The target is the nucleoid-associated protein Hsw_2689, from Bacteroidota.

Target sequence: MFDIMGMMGKMKDLQEKMKQAQDQLQHLTVTAESGGGLVRATANGQRRLLRLEIDETLLQPQDRDMLADLVVAAVNKVMEEAGDKAKEEIKNKTAGLIPNIPGLDLGGFGL

Starting binder: SKKEKEKERGEKIILYVLVAIDLIKYYSEQYPDDKEKVIKKVNKVIDQIEKLIETADEKTRKILNAAIDNLQDFKKTKKFDFDELIKVIEEQ

Modelled complex:
Amino acid sequence: MFDIMGMMGKMKDLQEKMKQAQDQLQHLTVTAESGGGLVRATANGQRRLLRLEIDETLLQPQDRDMLADLVVAAVNKVMEEAGDKAKEEIKNKTAGLIPNIPGLDLGGFGL
Amino acid sequence: SKKEKEKERGEKIILYVLVAIDLIKYYSEQYPDDKEKVIKKVNKVIDQIEKLIETADEKTRKILNAAIDNLQDFKKTKKFDFDELIKVIEEQ
Repeated sequence: MFDIMGMMGKMKDLQEKMKQAQDQLQHLTVTAESGGGLVRATANGQRRLLRLEIDETLLQPQDRDMLADLVVAAVNKVMEEAGDKAKEEIKNKTAGLIPNIPGLDLGGFGL
Repeated sequence: SKKEKEKERGEKIILYVLVAIDLIKYYSEQYPDDKEKVIKKVNKVIDQIEKLIETADEKTRKILNAAIDNLQDFKKTKKFDFDELIKVIEEQ
């Protein structure tokens, strides 16, 4: 007879850890730069852009296209890094709760 | 014993499938408007369950088939009947 009470307990632990980890992602912040620091972007683990810091020297009309390129670069970089940090946080919080079956994984459920 | 090892393997497989179902529910709730991505994840889990069925004992296989039925219904209704799956597990 399967230990359904034990399985349901492990499932509840996972659900609680997942919820806690997801709530904590809003407090996880990541910063990335472009243009050697001329543009800095800050996002949280829920992939919300929180801040964009632009060096004053880029605020000239002739630098419009360069500014746009550097903003896109910084934002894309910070979103990638925020996603990676979020996945790591979820993995750490759920470590040991997912059975290891050779040849199968749940990595497709990256957040 | 051989029976205890089969039970332990079955429980490991069932827990893995329950975790996968729970993750699908979580993602569906987080992204309610992205039905195509959710369906792709469901199909991937179904494929994994089908591989597990190939080597599962009879009791585990019955549970895995019930899990597949639940997931196929979820693709149509967007709702899991988790209580029905638990009932099938308890009957084994």

All the structures and binding effects here are predicted by computation, and none is measured.

The first trial changes the binder's Ile14 to Glu and Tyr27 to Glu, both in helix 1. The variant is predicted to grip far less firmly than the starting design, which remains our baseline. Ile14 lies against the target's Phe2 and Met7, and Tyr27 against its Phe109, with a hydrogen bond to that residue's backbone. With the glutamates, no reliable bound arrangement emerges, plausibly because charges now face both greasy patches.

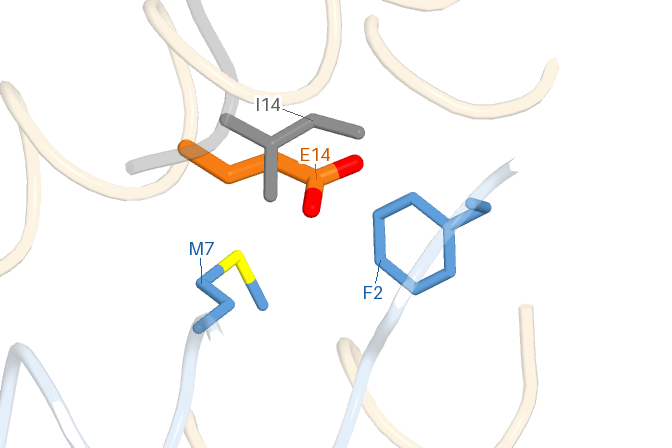
Binder Ile14 to Glu beside target Phe2 and Met7, with the old side chain gray, the new one orange and the target's residues blue. In every panel, a dashed line is a polar contact in that particular model; some don't hold up in repeat predictions, and the text doesn't count them.

Trial 2 stays in helix 1, with Lys7 to Ile and Leu18 to Ile. These make the binder bind worse in the prediction, so we discard them. Ile18 still meets the target's Met11. But where Lys7 rests on the target's Phe2 and hydrogen-bonds to the Met1 backbone, isoleucine only grazes them. A short, nonpolar side chain seems poorly suited to holding the target's N-terminus.

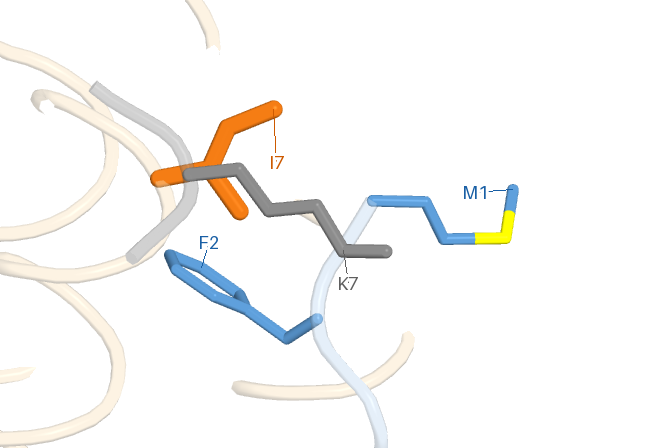
Binder Lys7 to Ile, with target Met1 and Phe2.

Trial 3 takes Val19 to Leu in helix 1 and Val45 to Gln in helix 2. Predicted binding deteriorates, and the baseline stands. Leu19 keeps the target's Leu14 but trades Leu106 for Met11, while Gln45 sets a polar group against the target's Phe109. The binder's Lys12 also lets go of the target's Asn100. Either replacement could be responsible.

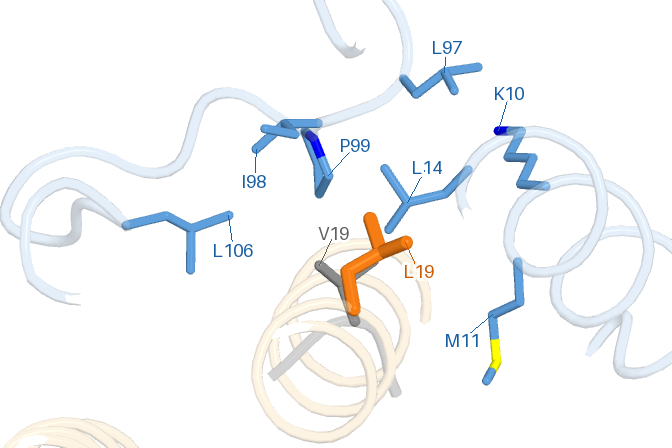
Binder Val19 to Leu, among target residues including Met11, Leu14 and Leu106.

Trial 4 combines Asp22 to Glu and Tyr26 to Asn in helix 1 with Ile86 to Tyr and Glu90 to Asp in helix 4. Once these are in the sequence, expected affinity is higher, and all four enter the baseline. The longer Glu22 keeps the contact with the target's Met11 and the hydrogen bond to Gln15, and adds Leu14. Tyr26 only brushes the target's Gln22, whereas Asn26 hydrogen-bonds to it and leans on Met18. Both helix 4 positions keep their partners. Helix 1 looks the likelier source of the gain, though no replacement is tested alone.

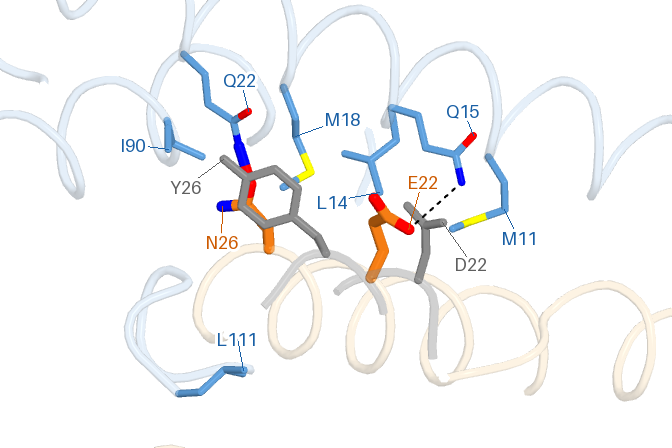
Binder Asp22 to Glu and Tyr26 to Asn, with target Met11, Leu14, Gln15, Met18 and Gln22.

Trial 5 brings Leu23 to Phe and Gln48 to Tyr. In this variant the modelled interaction is strengthened, and it becomes the baseline. In helix 1, Phe23 keeps the target's Met18 and Leu111 and exchanges Phe109 for Ile98 and Leu106, so the larger ring may help gather the target's hydrophobic tail against its helix. In helix 2, Tyr48 picks up the target's Phe109 but gives up a hydrogen bond to the Asp105 backbone.

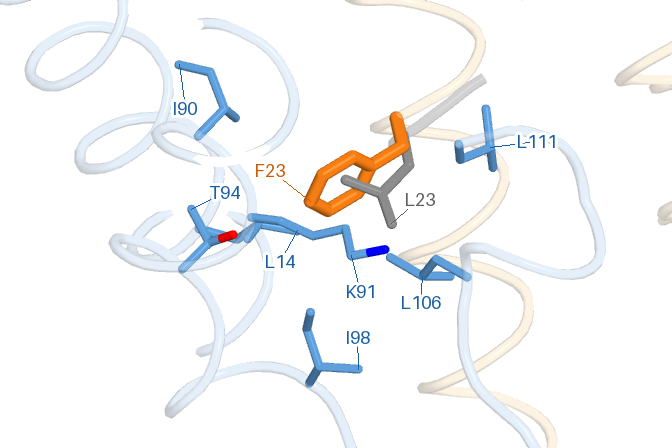
Binder Leu23 to Phe, with target residues including Ile98, Leu106 and Leu111.

In trial 6, Gln30 to Trp and Tyr86 to Pro yield a binder predicted to hold less firmly, and neither is kept. At the end of helix 1, Trp30 adds the target's Leu25 to its contact with Gln22. Pro86, however, loses the target's Ile4 and retains only Met8. Proline also lacks the backbone NH that a helix needs, so it may unsettle helix 4.

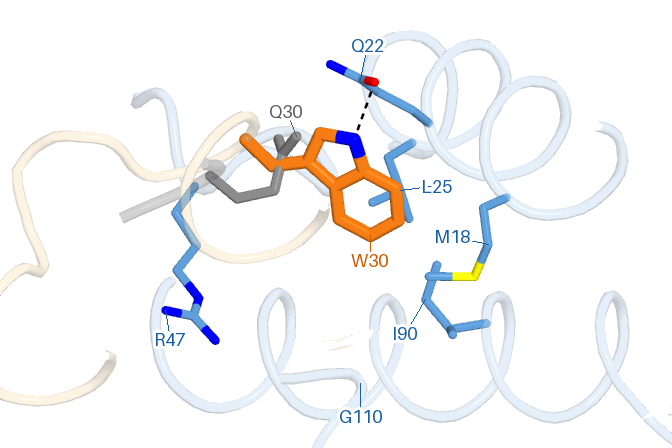
Binder Gln30 to Trp, with target residues including Gln22 and Leu25.

Trial 7 pairs Gly10 to Gln, in helix 1, with Tyr48 to Gln. By prediction, the binder binds about as well as before, and the baseline stays. Gln10 settles on the target's Phe2, which glycine hardly reaches. Gln48 keeps the target's Leu104 and Phe109 and recovers the hydrogen bond to the Asp105 backbone. This suggests that position 48 can do without a ring.

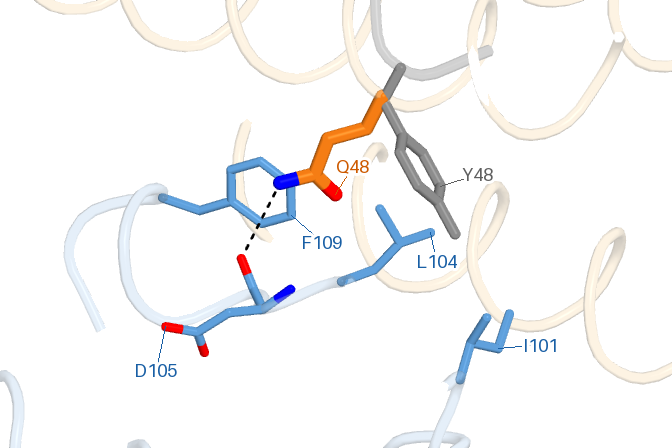
Binder Tyr48 to Gln, with target Ile101, Leu104, Asp105 and Phe109.

Trial 8 makes Thr60 to Asn in helix 3 and Ile89 to Leu in helix 4. Computed binding deteriorates sharply, so we drop both. Thr60 has little contact to lose. Ile89, though, nestles among the target's Phe2, Ile4 and Met7, and leucine merely skims Ile4. The binder's Lys7 and Lys59 lose Phe2 as well. The two side chains are isomers, so shape may matter here beyond greasiness.

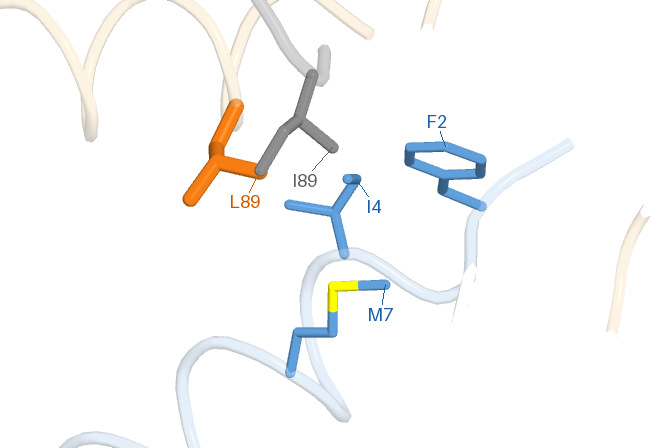
Binder Ile89 to Leu, with target Phe2, Ile4 and Met7.

Trial 9 tries Lys59 to His in helix 3 and Gln92 to Lys at the binder's C-terminus. With these in place, predicted affinity is essentially unchanged, as is our baseline. His59 rests on the target's Phe2 just as lysine does, and Lys92 shifts from Phe2 to Met1. Both positions appear to allow some polar alternatives.

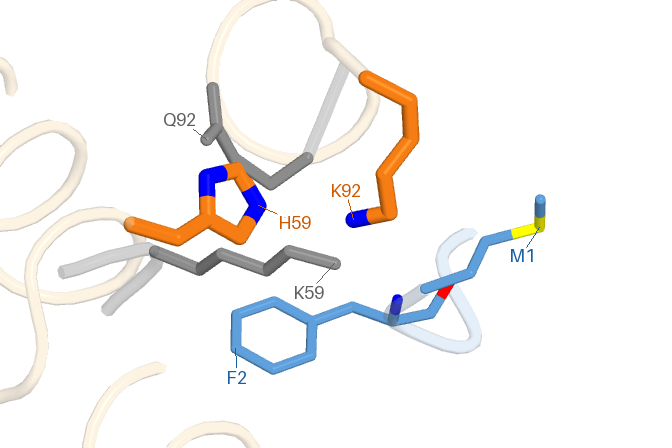
Binder Lys59 to His and Gln92 to Lys, with target Met1 and Phe2.

Trial 10 has Glu11 to Arg, in helix 1, and Val45 to Gln. The modelled interaction is weakened, and the variant is set aside. Arg11 still covers the target's Phe2 and Met7 but loses the hydrogen bond to the Asp3 backbone, perhaps because arginine cannot accept one as glutamate does. Gln45 largely withdraws from the target's Phe109, which could also contribute.

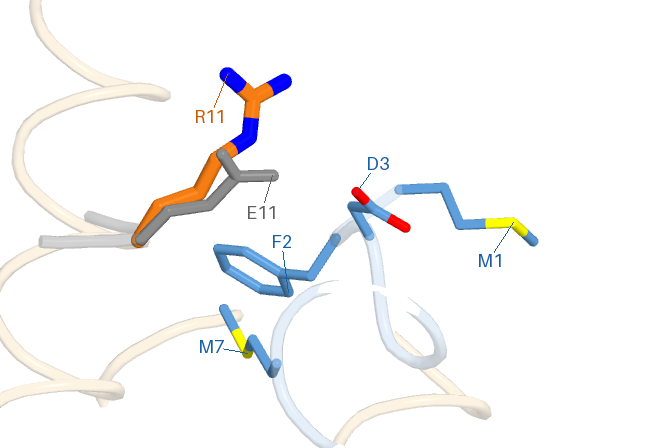
Binder Glu11 to Arg, with target Met1, Phe2, Asp3 and Met7.

In trial 11, Tyr16 to Phe, in helix 1, and Tyr48 to Gln yield a binder predicted to grip more firmly, and both join the baseline. Tyr16 is wrapped by the target's Ile98, Pro99, Ile101, Leu106 and Phe109. Phe16 gives up hydrogen bonds to the Asp105 and Leu106 backbone, but keeps that wrapping and adds packing with Leu104 and Asp105. Gln48 now lies on the target's Gly108 and Phe109. Since Gln48 brought no gain in trial 7, albeit with another partner, the likelier explanation is that this oily loop prefers a ring without a hydroxyl.

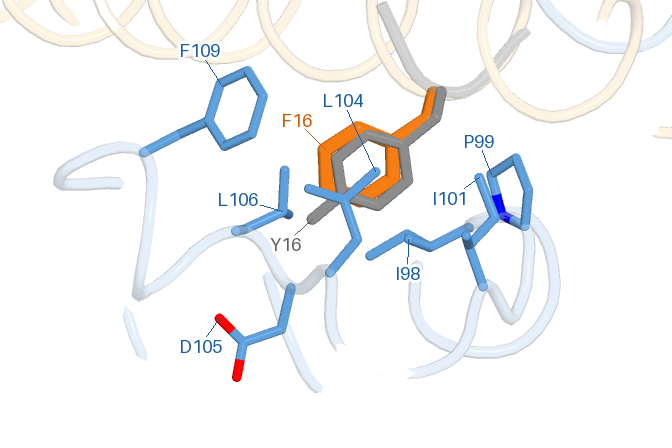
Binder Tyr16 to Phe, with target Ile98, Pro99, Ile101, Leu104, Asp105, Leu106 and Phe109.

Trial 12 introduces Lys7 to Met, Gln48 to His, Ile89 to Met and Gln92 to Phe. Together they make predicted binding worse, and none is retained. Met89 preserves isoleucine's contacts, and His48 stays on the target's Phe109. But the binder's Met7 abandons the target's Met1 and Phe2, and Phe92 finds no stable partner. A looser hold on the target's N-terminus may explain the decline.

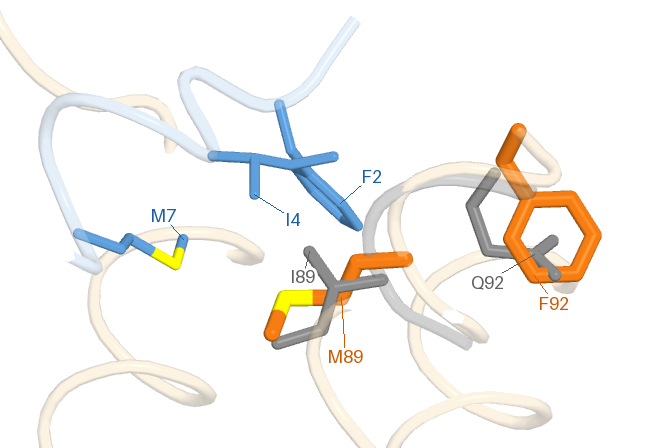
Binder Ile89 to Met and Gln92 to Phe, with target Phe2, Ile4 and Met7.

Trial 13 changes Phe23 to Leu and Asn26 to Gln. Modelled binding deteriorates greatly, so we keep the baseline. Leu23 no longer reaches the target's Ile98, while Gln26 still rests on Met18. The binder's Lys44 and Val45 also lose the target's Gly110 and Leu111. That fits a role for Phe23 in organizing the tail, although these modest shifts don't fully explain so large a drop.

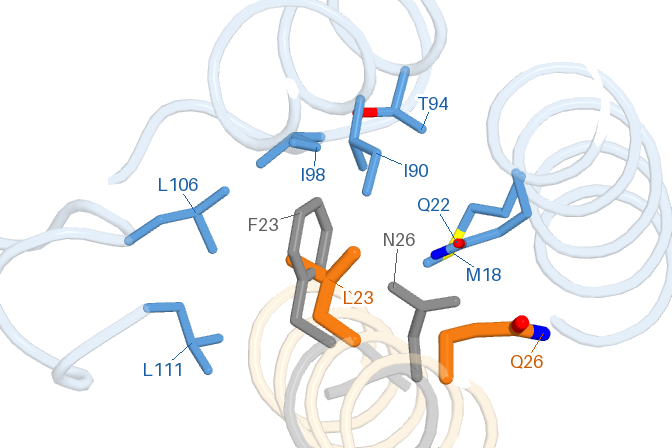
Binder Phe23 to Leu and Asn26 to Gln, with target Met18, Gln22, Ile98, Leu106 and Leu111.

Trial 14 combines Phe16 to Met, Asn26 to His, Val45 to Leu and Asp90 to Gln. With all four present, expected affinity is lower, and they are dropped. The slimmer Met16 loses the target's Ile98, Asp105 and Phe109, Leu45 loses Leu111, and Gln90 scarcely meets Ile4. His26 gains the target's Ile90 and a hydrogen bond to Gln22, apparently too little to compensate.

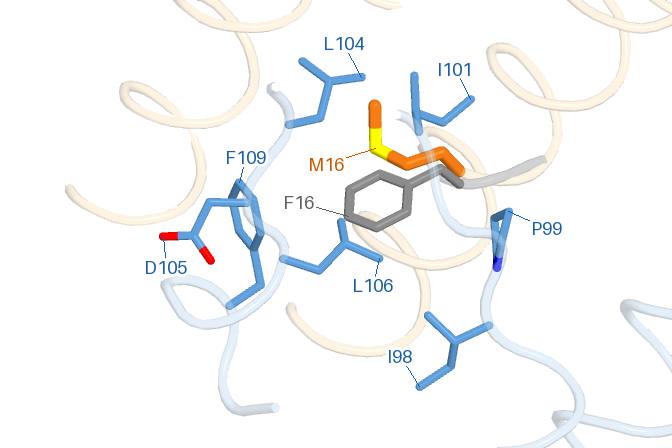
Binder Phe16 to Met, with target residues including Ile98, Asp105 and Phe109.

Trial 15 takes Ala20 to Arg in helix 1 and Lys44 to Ser in helix 2. The predicted interaction is greatly weakened, leaving the baseline in place. Ala20 sits just under the target's Leu106, Phe109 and Leu111, and Lys44 supports Phe109 and Gly110. The variant gives no dependable complex. Probably a bulky charge crowds the tail, while serine may be too short to support it.

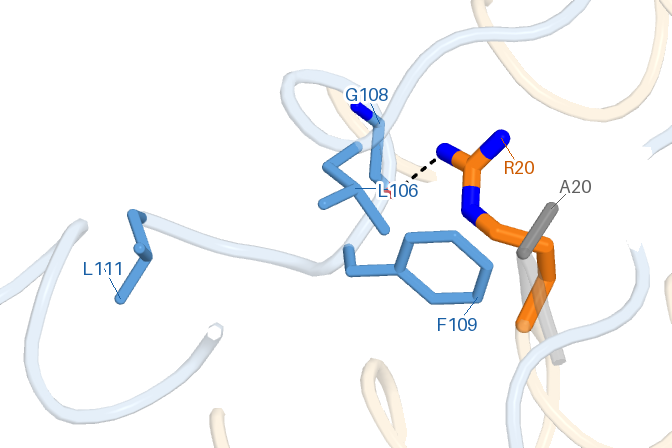
Binder Ala20 to Arg, with target Leu106, Gly108, Phe109 and Leu111.

In trial 16, Lys7 to Ile and Glu11 to Asn yield a binder expected to grip far less firmly, and we discard it. Asn11 keeps glutamate's contacts, including the hydrogen bond to the target's Asp3 backbone. Ile7 again has only glancing contact with the target's Met1 and Phe2. Every variant lacking Lys7 has fared worse, which points to that lysine, though it never changes alone.

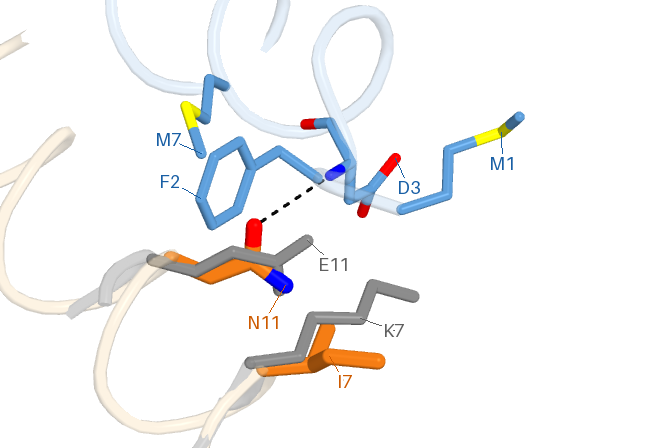
Binder Glu11 to Asn and Lys7 to Ile, with target Met1, Phe2, Asp3 and Met7.

Trial 17 makes Val19 to Gln, Glu22 to Leu, Gln48 to Lys and Ile89 to Ala. These make the binder bind far worse in the model, and none survives. Gln19 gains contacts, including a hydrogen bond to the target's Leu97 backbone, but puts an amide among hydrophobic residues. Leu22 keeps its packing yet cannot hydrogen-bond to the target's Gln15, and Lys48 trades Gly108 for Leu104. Ala89 pulls back from the target's Phe2, Ile4 and Met7. Several losses probably add up.

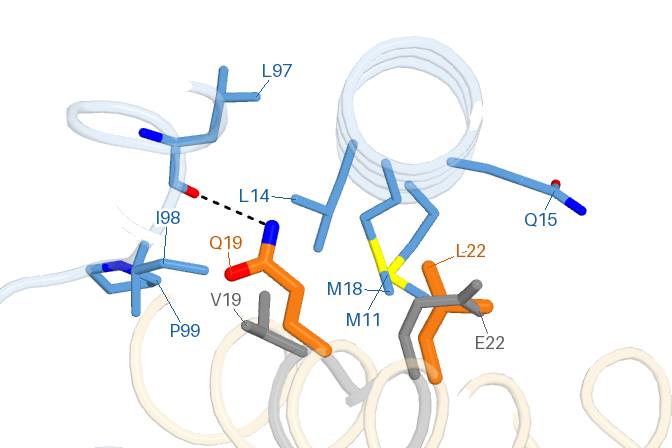
Binder Val19 to Gln and Glu22 to Leu, with target Met11, Leu14, Gln15, Met18, Leu97 and Ile98.

Trial 18 pairs Ala20 to Asp with Gln92 to Ser. Predicted binding deteriorates severely, and the baseline holds. No trustworthy bound arrangement is found. Serine may give up Gln92's contact with the target's Phe2, but position 20 is the stronger suspect: variants with either charge beneath the target's hydrophobic tail have now fared much worse.

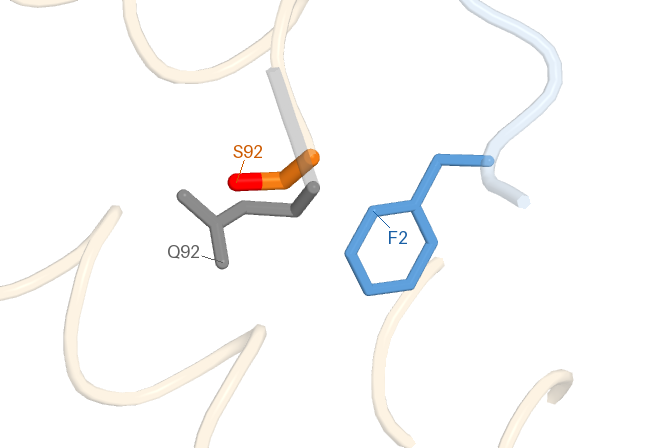
Binder Gln92 to Ser beside target Phe2, with the variant laid onto the earlier design's pose.

Trial 19 changes Ile13 to Asp and Leu18 to Met, both in helix 1. Once they are in, expected affinity is much lower, so neither stays. The binder's Met18 keeps the target's Met11 and adds Met7, and position 13 only skirts the target's Ile101 with either residue. These direct contacts don't explain the drop. Aspartate may disturb the helix or the nearby tail, since the binder's Ile24 and Val45 both lose the target's Leu111.

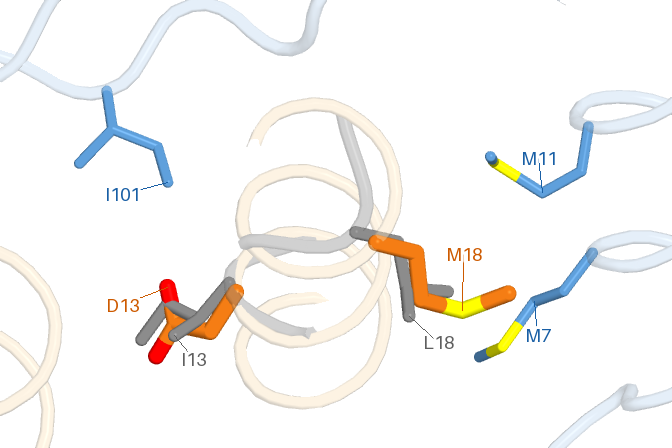
Binder Leu18 to Met and Ile13 to Asp, with target Met7, Met11 and Ile101.

The best design overall comes from trial 11, and it is predicted to bind far better than the start. It carries Tyr16 to Phe, Asp22 to Glu, Leu23 to Phe, Tyr26 to Asn, Ile86 to Tyr and Glu90 to Asp, with position 48 back at glutamine.

Final binder: SKKEKEKERGEKIILFVLVAIEFIKNYSEQYPDDKEKVIKKVNKVIDQIEKLIETADEKTRKILNAAIDNLQDFKKTKKFDFDELYKVIDEQ

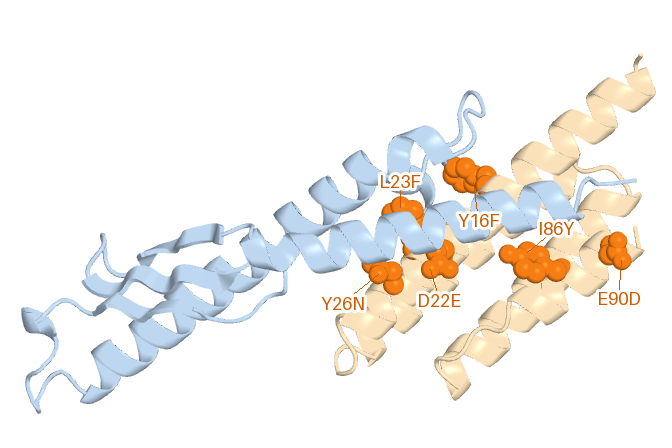
The whole final complex, with the target pale blue, the binder pale orange and the side chains that differ from the start as orange spheres.

So what does this target want? Most replacements came in groups, so the lessons are inferences. For the target's hydrophobic tail, from Ile98 to Leu111, the predictions favor phenylalanines at binder positions 16 and 23, a small uncharged Ala20, and support from Lys44 and Val45. Around the target's Phe2, Ile4 and Met7, they favor the binder's Ile14 and Ile89 for packing, with Lys7 and Glu11 hydrogen-bonding to the target's backbone. Along the target's helix from Met11 to Gln22, they favor the binder's hydrophobic Leu18 and Val19, followed by Glu22, which both packs and hydrogen-bonds, and a compact polar Asn26.

Binder positions 48, 59 and 92 appear to allow some variation. The predictions argue against charges at binder positions 13, 14 and 20, proline in helix 4, smaller side chains in place of the two phenylalanines, and trading a hydrogen-bonding residue for a merely greasy one.